# Mutating a minibinder against a glyoxalase

A tryptophan sat on a strand of the target site, among other aromatic side chains and loops bearing acidic residues. The target was a glyoxalase from Alphaproteobacteria, and the binder was a 69-residue miniprotein that met it mainly through its first helix. Nothing was tested at the bench: all structures and effects on binding were model predictions.

Target: MNNRQDDRKGHVIGFGGVFFKSQRAADLAQWYKQILGVPVSDNGVALFRRSDNQEFSNNEITVWAPFDHDTTYFNPSESNFMINYLVDDLNILLERIKQKGVLPVQPIEITKDGKFAWIMDPEGNKIELWQPLRAEDEE

Starting binder: MSSDLYKMYMYLVMRILSILYLERNPDPDRVTVEDLADYIQSLFSSFGLDEFFDDAVDFAADFLRRYRQ

Here is the predicted structure of the unmutated complex.
Amino acid sequence: MNNRQDDRKGHVIGFGGVFFKSQRAADLAQWYKQILGVPVSDNGVALFRRSDNQEFSNNEITVWAPFDHDTTYFNPSESNFMINYLVDDLNILLERIKQKGVLPVQPIEITKDGKFAWIMDPEGNKIELWQPLRAEDEE
Amino acid sequence: MSSDLYKMYMYLVMRILSILYLERNPDPDRVTVEDLADYIQSLFSSFGLDEFFDDAVDFAADFLRRYRQ
Repeated sequence: MNNRQDDRKGHVIGFGGVFFKSQRAADLAQWYKQILGVPVSDNGVALFRRSDNQEFSNNEITVWAPFDHDTTYFNPSESNFMINYLVDDLNILLERIKQKGVLPVQPIEITKDGKFAWIMDPEGNKIELWQPLRAEDEE
Repeated sequence: MSSDLYKMYMYLVMRILSILYLERNPDPDRVTVEDLADYIQSLFSSFGLDEFFDDAVDFAADFLRRYRQ
């Protein structure tokens, strides 16, 4: 008995959230709030909503990919994950966090298609920060 | 103009695919632009993103040049 609606249901359709373990979850959440501007609420949870970043909301694509266990892309982190965060202005962010003692752990990558930087959080998780270049931001 | 907005999101896609391809290749120094572009284009075909095929070639050339520096 084939039902077209049944054939289209029962699948993963996207991300609902990202959750990870922390040694000191409240302190870590506060660090992300203060350092990266993650909108952490009083209960230690952040929401990234389309209405909050309308210039990036249309046709958004998120990449999901397992890397092989021997990847070096996450180095020096020993964590099994690395999260890529979208950043509106990487130069401003990096200058602000430098004043708070946070520096990239490898050379910043600048290409015609975007800017990347990598930092470590206080618990040794590698963070990838990405500012895509937009035609409207170029002259 | 709207194609430039789509390319913004495609950049990360093509970058991650390129890293995965080179890390899994036993001899990444012998990877050609065509080899890498074919790999990227395979994903684009699966998602109906054929309009970015030329972008995959351009990206692959630029990525391999940077990788080998």

Each mutant was made from, and compared with, the best binder so far, called the parent sequence.

## 1. Positions 11 and 15

The first mutant changed tyrosine 11 to histidine and arginine 15 to valine. Tyr11 had rested against the target's Asp113 and Trp130, while Arg15 had hydrogen-bonded to Tyr73, formed a salt bridge with Glu109 and leaned on Phe116.

Adding these mutations was predicted to weaken binding. No reliable pose emerged, perhaps because valine lacks arginine's reach and charge.

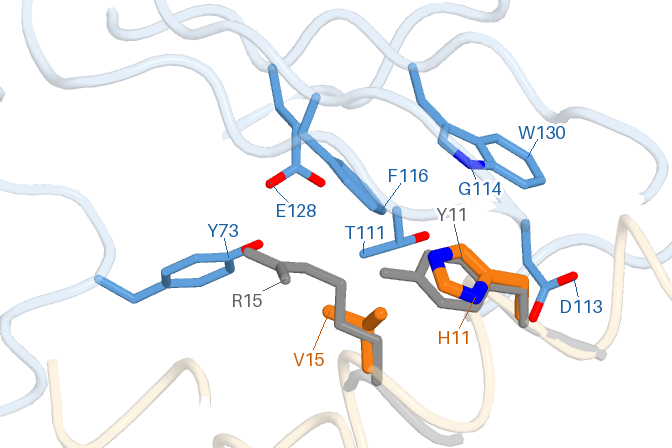
Tyrosine 11 to histidine and arginine 15 to valine near target Tyr73, Asp113 and Trp130, with old side chains gray, new ones orange and target residues blue. Throughout, dashed lines are the polar contacts of just the one model drawn; only those that persist from model to model count as bonds in the text.

## 2. Positions 9 and 11

Tyrosine 9 went to glutamine and tyrosine 11 to arginine. Tyr9 had hydrogen-bonded to the backbone of target Phe56 and lain against Asn59, Glu60 and Ile61.

The modelled effect was unfavorable. The binder could not be placed with confidence, and either lost ring might have been responsible.

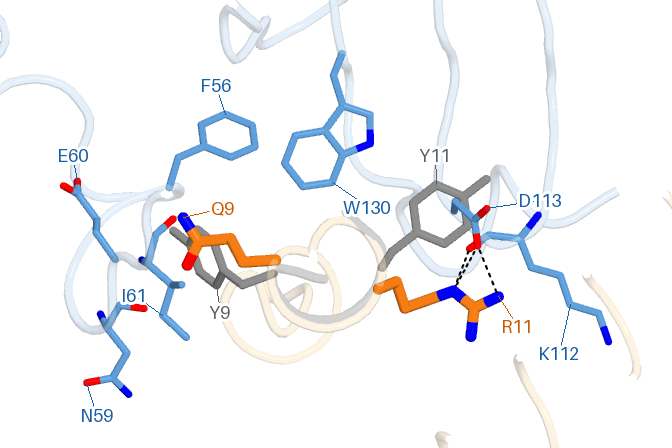
Tyrosine 9 to glutamine and tyrosine 11 to arginine near target Phe56, Ile61 and Asp113.

## 3. Positions 8 and 15

Methionine 8, which touched the target's Phe56, Pro132 and Arg134, became tyrosine, and the salt-bridging arginine 15 became glutamine.

Computed against the parent sequence, the outcome was strongly negative, with no dependable pose. Glutamine can hydrogen-bond but cannot balance an acid's charge, which may have mattered.

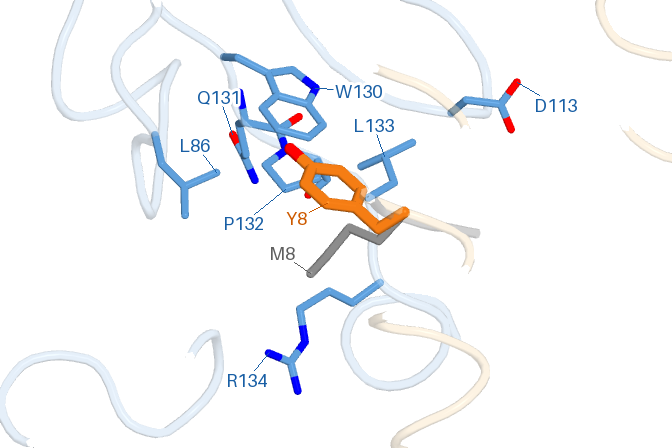
Methionine 8 to tyrosine, overlaid on the parent's pose, near target Pro132 and Arg134.

## 4. Positions 11 and 12

This mutant changed tyrosine 11 to phenylalanine and leucine 12 to phenylalanine. Leu12 had nestled among the target's Val63, Phe116 and Trp130.

One would expect it to bind more tightly, and it became the parent sequence. Phe12 kept leucine's partners and also reached target Asn84, while Phe11 touched only Asp113. The larger ring at 12 plausibly filled this hydrophobic patch better, though neither mutation was tried alone.

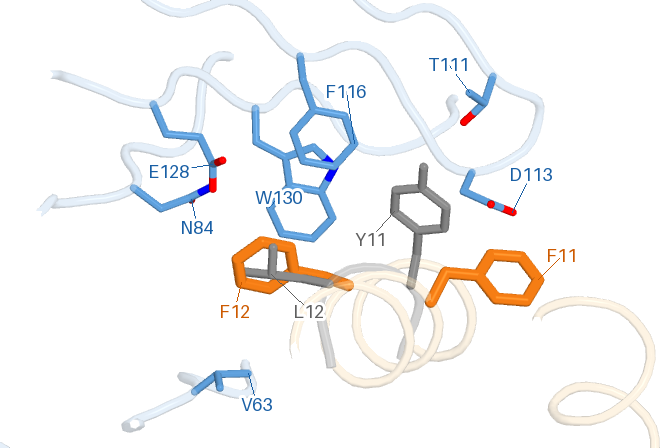
Leucine 12 to phenylalanine and tyrosine 11 to phenylalanine near target Val63, Asn84, Phe116 and Trp130.

## 5. Positions 11 and 15

Phenylalanine 11, beside target Asp113, went to arginine. Arginine 15, still engaging target Glu109 and Phe116, went to asparagine.

These mutations were predicted to make binding much weaker, and the pose became uncertain. An arginine one helical turn away apparently could not stand in for Arg15.

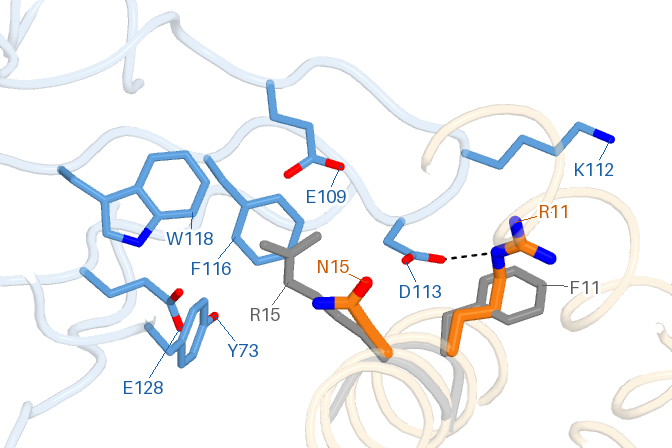
Arginine 15 to asparagine and phenylalanine 11 to arginine near target Glu109, Asp113 and Phe116.

## 6. Positions 6 and 8

Tyrosine 6 became phenylalanine and methionine 8 became tyrosine. The former had touched target Asn59 and Ile61, the latter Pro132 and Leu133.

The model showed essentially no effect, so the parent sequence stayed. Tyr8 added a hydrogen bond to target Glu138, but Phe6 lost Asn59 and binder Met10 left Ile61, so gains and losses may have cancelled. Tolerance of Tyr8 here pointed to the loss of Arg15 as mutant 3's problem.

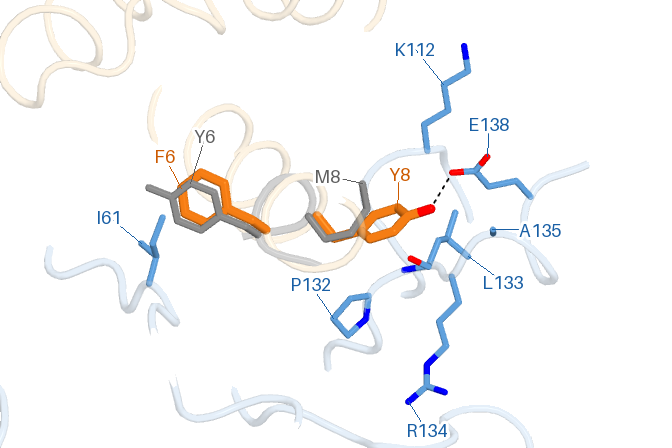
Methionine 8 to tyrosine and tyrosine 6 to phenylalanine near target Ile61, Pro132 and Glu138.

## 7. Positions 9 and 15

Tyrosine 9 went to arginine and arginine 15 to tryptophan. Tyr9 had stretched from the target's Phe56 loop to Trp130, and Arg15 had paired with Glu109.

The computed outcome was sharply negative, without a credible pose. Placing a charge against hydrophobic surface and a ring beside an acid probably suited neither spot.

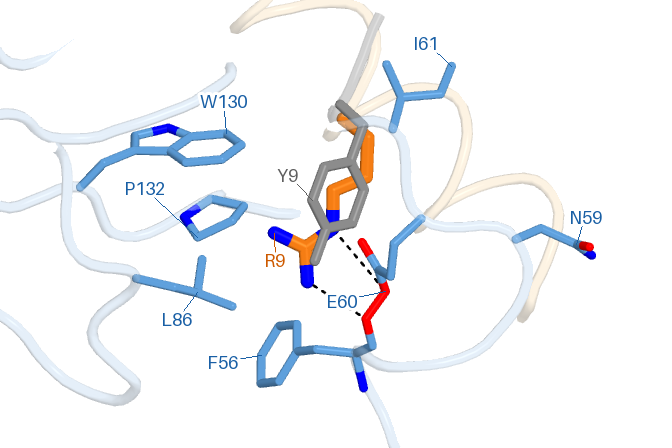
Tyrosine 9 to arginine near target Phe56, Ile61 and Trp130.

## 8. Positions 15 and 66

Arginine 15 became leucine, and arginine 66, on the third helix, became asparagine. Both had formed salt bridges with target Glu109, and Arg66 had also engaged Asp113 and Thr111.

One would expect this mutant to bind far more weakly. It found no convincing pose, possibly because the acidic loop had lost its positive partners.

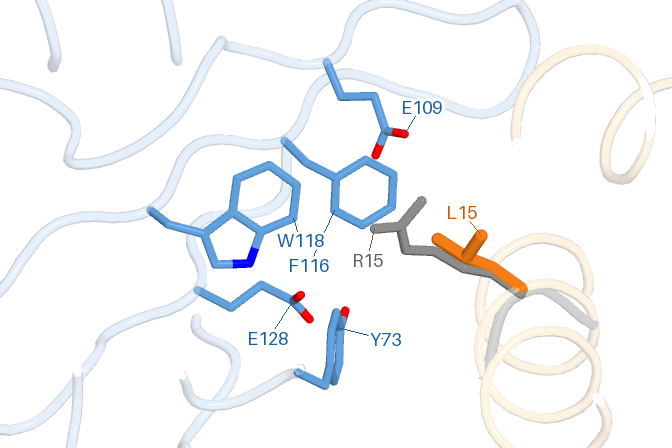
Arginine 15 to leucine, overlaid on the parent's pose, near target Glu109 and Phe116.

## 9. Positions 4, 8 and 20

The mutations were aspartate 4 to phenylalanine, methionine 8 to glutamine and leucine 20 to glutamine. Asp4 had lacked a steady partner, Met8 had touched target Pro132 and Leu133, and Leu20 had touched Phe67.

Together they were predicted to tighten binding, and all were carried forward. Phe4 lay across target Leu133, Arg134, Ala135 and Glu138. Both glutamines preserved the old packing and added hydrogen bonds to the target's backbone: Gln8 at Lys112 and Leu133, and Gln20 at Pro66, replacing a bond from binder Arg24. Loops often leave backbone groups exposed, which may explain why amides suited these spots, but the credit could not be divided.

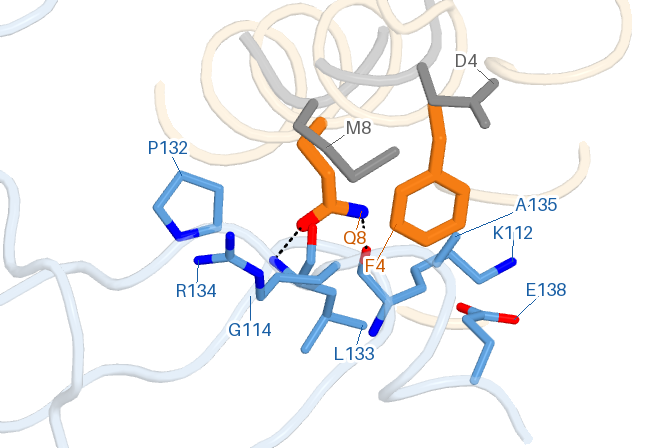
Methionine 8 to glutamine and aspartate 4 to phenylalanine near target Lys112, Leu133 and Arg134.

## 10. Positions 5 and 23

Leucine 5 went to lysine and glutamate 23 to leucine. Leu5 had touched target Phe56 and Pro132, while Glu23 had hydrogen-bonded to Thr71 and the backbone of Thr72.

The predicted effect was highly unfavorable, and no trustworthy pose remained. Either a charge on a greasy patch or the lost hydrogen bonds could have explained it.

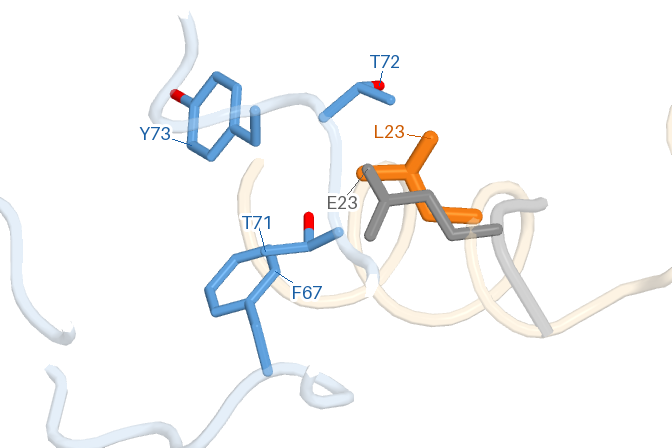
Glutamate 23 to leucine near target Thr71 and Thr72.

## 11. Positions 4, 5 and 62

This mutant changed phenylalanine 4 to proline, leucine 5 to phenylalanine and aspartate 62 to glutamate. The old residues had touched the target's Leu133–Glu138 stretch, Phe56 and Pro132, and Lys112, respectively.

The computed outcome was negative. Pro4 met target Glu55 and made a backbone hydrogen bond with Ala135, Phe5 spread onto Glu55, Leu133 and Arg134, and Glu62 only grazed Lys112. These new contacts apparently did not make up for those lost.

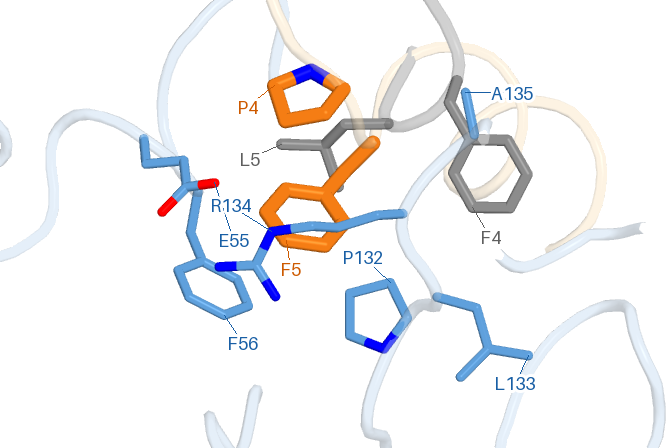
Phenylalanine 4 to proline and leucine 5 to phenylalanine, with the old binder overlaid on the new pose, near target Glu55, Phe56 and Arg134.

## 12. Positions 1, 4 and 11

Methionine 1 became glycine, phenylalanine 4 became glutamate and phenylalanine 11 became tyrosine. They had contacted target Asn59, the Leu133–Glu138 stretch and Asp113, respectively.

One would expect weaker binding from this mutant. Gly1 had no lasting contact and Glu4 merely brushed target Ala135, although Tyr11 gained Lys112. Losing the ring at position 4 again seemed a likely cost.

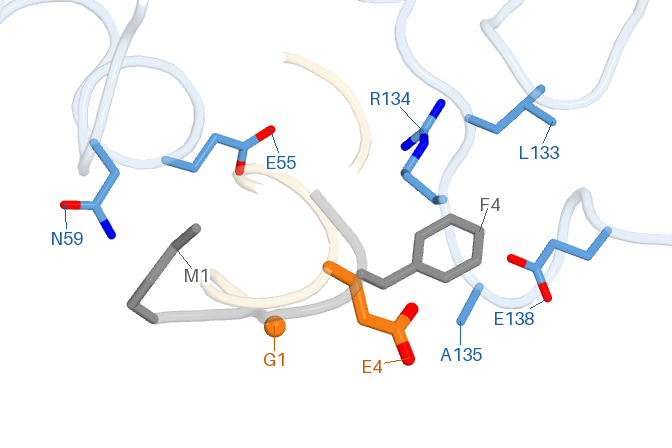
Phenylalanine 4 to glutamate and methionine 1 to glycine near target Asn59, Ala135 and Glu138.

## 13. Positions 4, 15 and 66

The mutations were phenylalanine 4 to valine, arginine 15 to asparagine and arginine 66 to glutamate. Phe4 had covered the stretch around target Arg134, both arginines had paired with Asp113, and Arg15 also with Glu109.

Adding these was predicted to weaken binding greatly, leaving the pose unresolved. Besides the missing ring and salt bridges, Glu66 might have repelled the acidic loop.

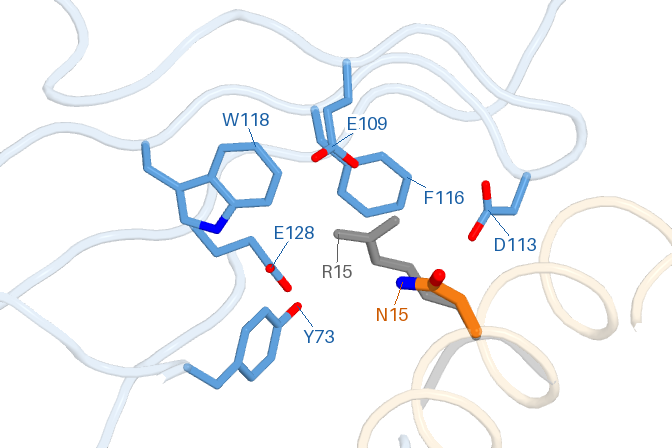
Arginine 15 to asparagine near target Glu109, Asp113 and Phe116.

## 14. Positions 5 and 9

Leucine 5 went to tyrosine and tyrosine 9 to glutamine. Leu5 had touched target Phe56 and Pro132, and Tyr9 had touched Glu60, Ile61 and Trp130.

The modelled effect was unfavorable. Tyr5 kept only Phe56, while Gln9 hydrogen-bonded to target Asn59 and kept Ile61 but lost Glu60 and Trp130. A hydrogen bond was probably poor compensation for the lost packing.

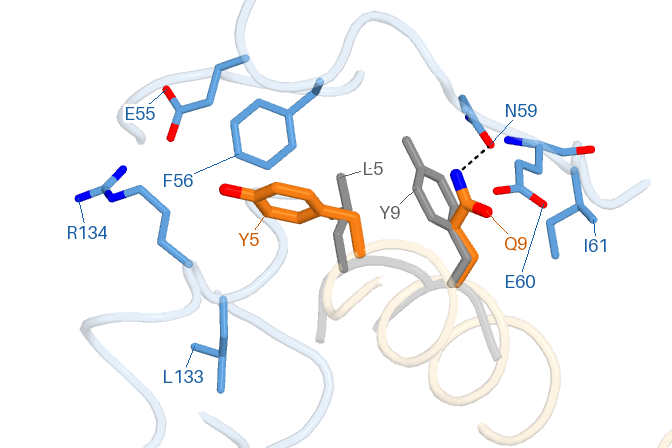
Tyrosine 9 to glutamine and leucine 5 to tyrosine near target Phe56, Asn59 and Ile61.

## 15. Positions 2 and 11

Serine 2, which had no regular target contact, became glycine. Phenylalanine 11, against target Asp113, became arginine.

The computed outcome was positive, making this the parent sequence. Arg11 formed a salt bridge with Asp113 and hydrogen-bonded to the backbone of target Lys112. Gly2 made no steady contact, so arginine was the likelier contributor. In mutants 2 and 5, its benefit may have been masked by the loss of Tyr9 or Arg15.

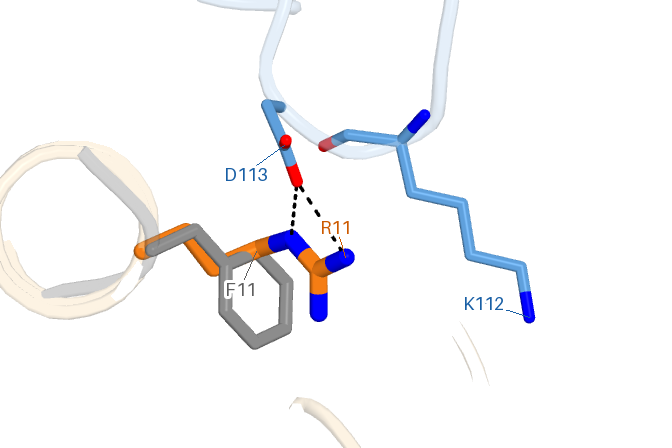
Phenylalanine 11 to arginine near target Lys112 and Asp113.

## 16. Positions 8 and 23

Glutamine 8 went to leucine and glutamate 23 to phenylalanine. Gln8 had hydrogen-bonded to the backbone of target Lys112 and Leu133, and Glu23 to Thr71 and Thr72.

One would expect far weaker binding, and no stable placement was found. Neither new side chain could hydrogen-bond. Since methionine had been tolerated at position 8, losing Glu23 was the more suspect change.

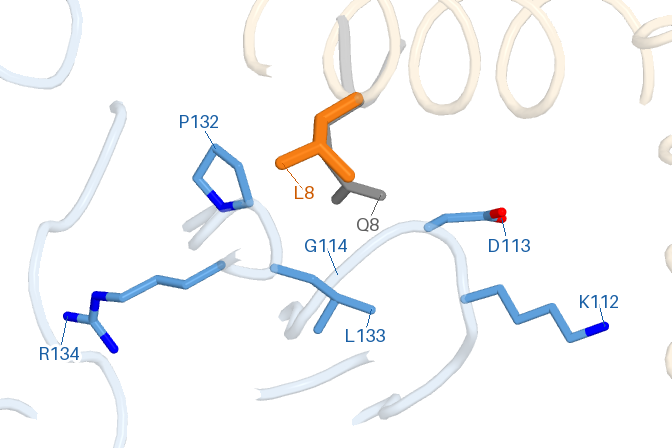
Glutamine 8 to leucine, overlaid on the parent's pose, near target Lys112 and Leu133.

## What the predictions favored

Mutant 15 was the best overall, with a confidently modelled interface and far better predicted binding than the start. It carried Gly2, Phe4, Gln8, Arg11, Phe12 and Gln20.

Final binder: MGSFLYKQYMRFVMRILSIQYLERNPDPDRVTVEDLADYIQSLFSSFGLDEFFDDAVDFAADFLRRYRQ

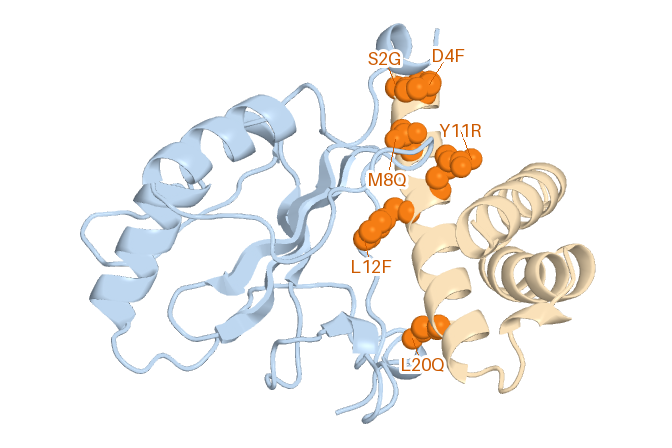
The final complex, with the target pale blue, the binder pale orange and side chains that differ from the start as orange spheres.

The predictions favored a hydrophobic center, with binder Tyr9 and Phe12 against the target's Trp130 and its neighbors, extended by Phe4 and Leu5 around Pro132 and Leu133. They favored binder arginines at 11, 15 and 66 facing the acidic loop that held Glu109 and Asp113. Hydrogen-bonding side chains completed the interface: binder Gln8 and Gln20 for exposed target backbone, and Glu23 for Thr71 and Thr72.

Although mutations always came in groups, the clearest warning concerned Arg15, since every mutant lacking it lost a reliable pose. The predictions also argued against making position 23 hydrophobic, taking the positive charge from position 66, or giving up the rings at positions 4 and 9.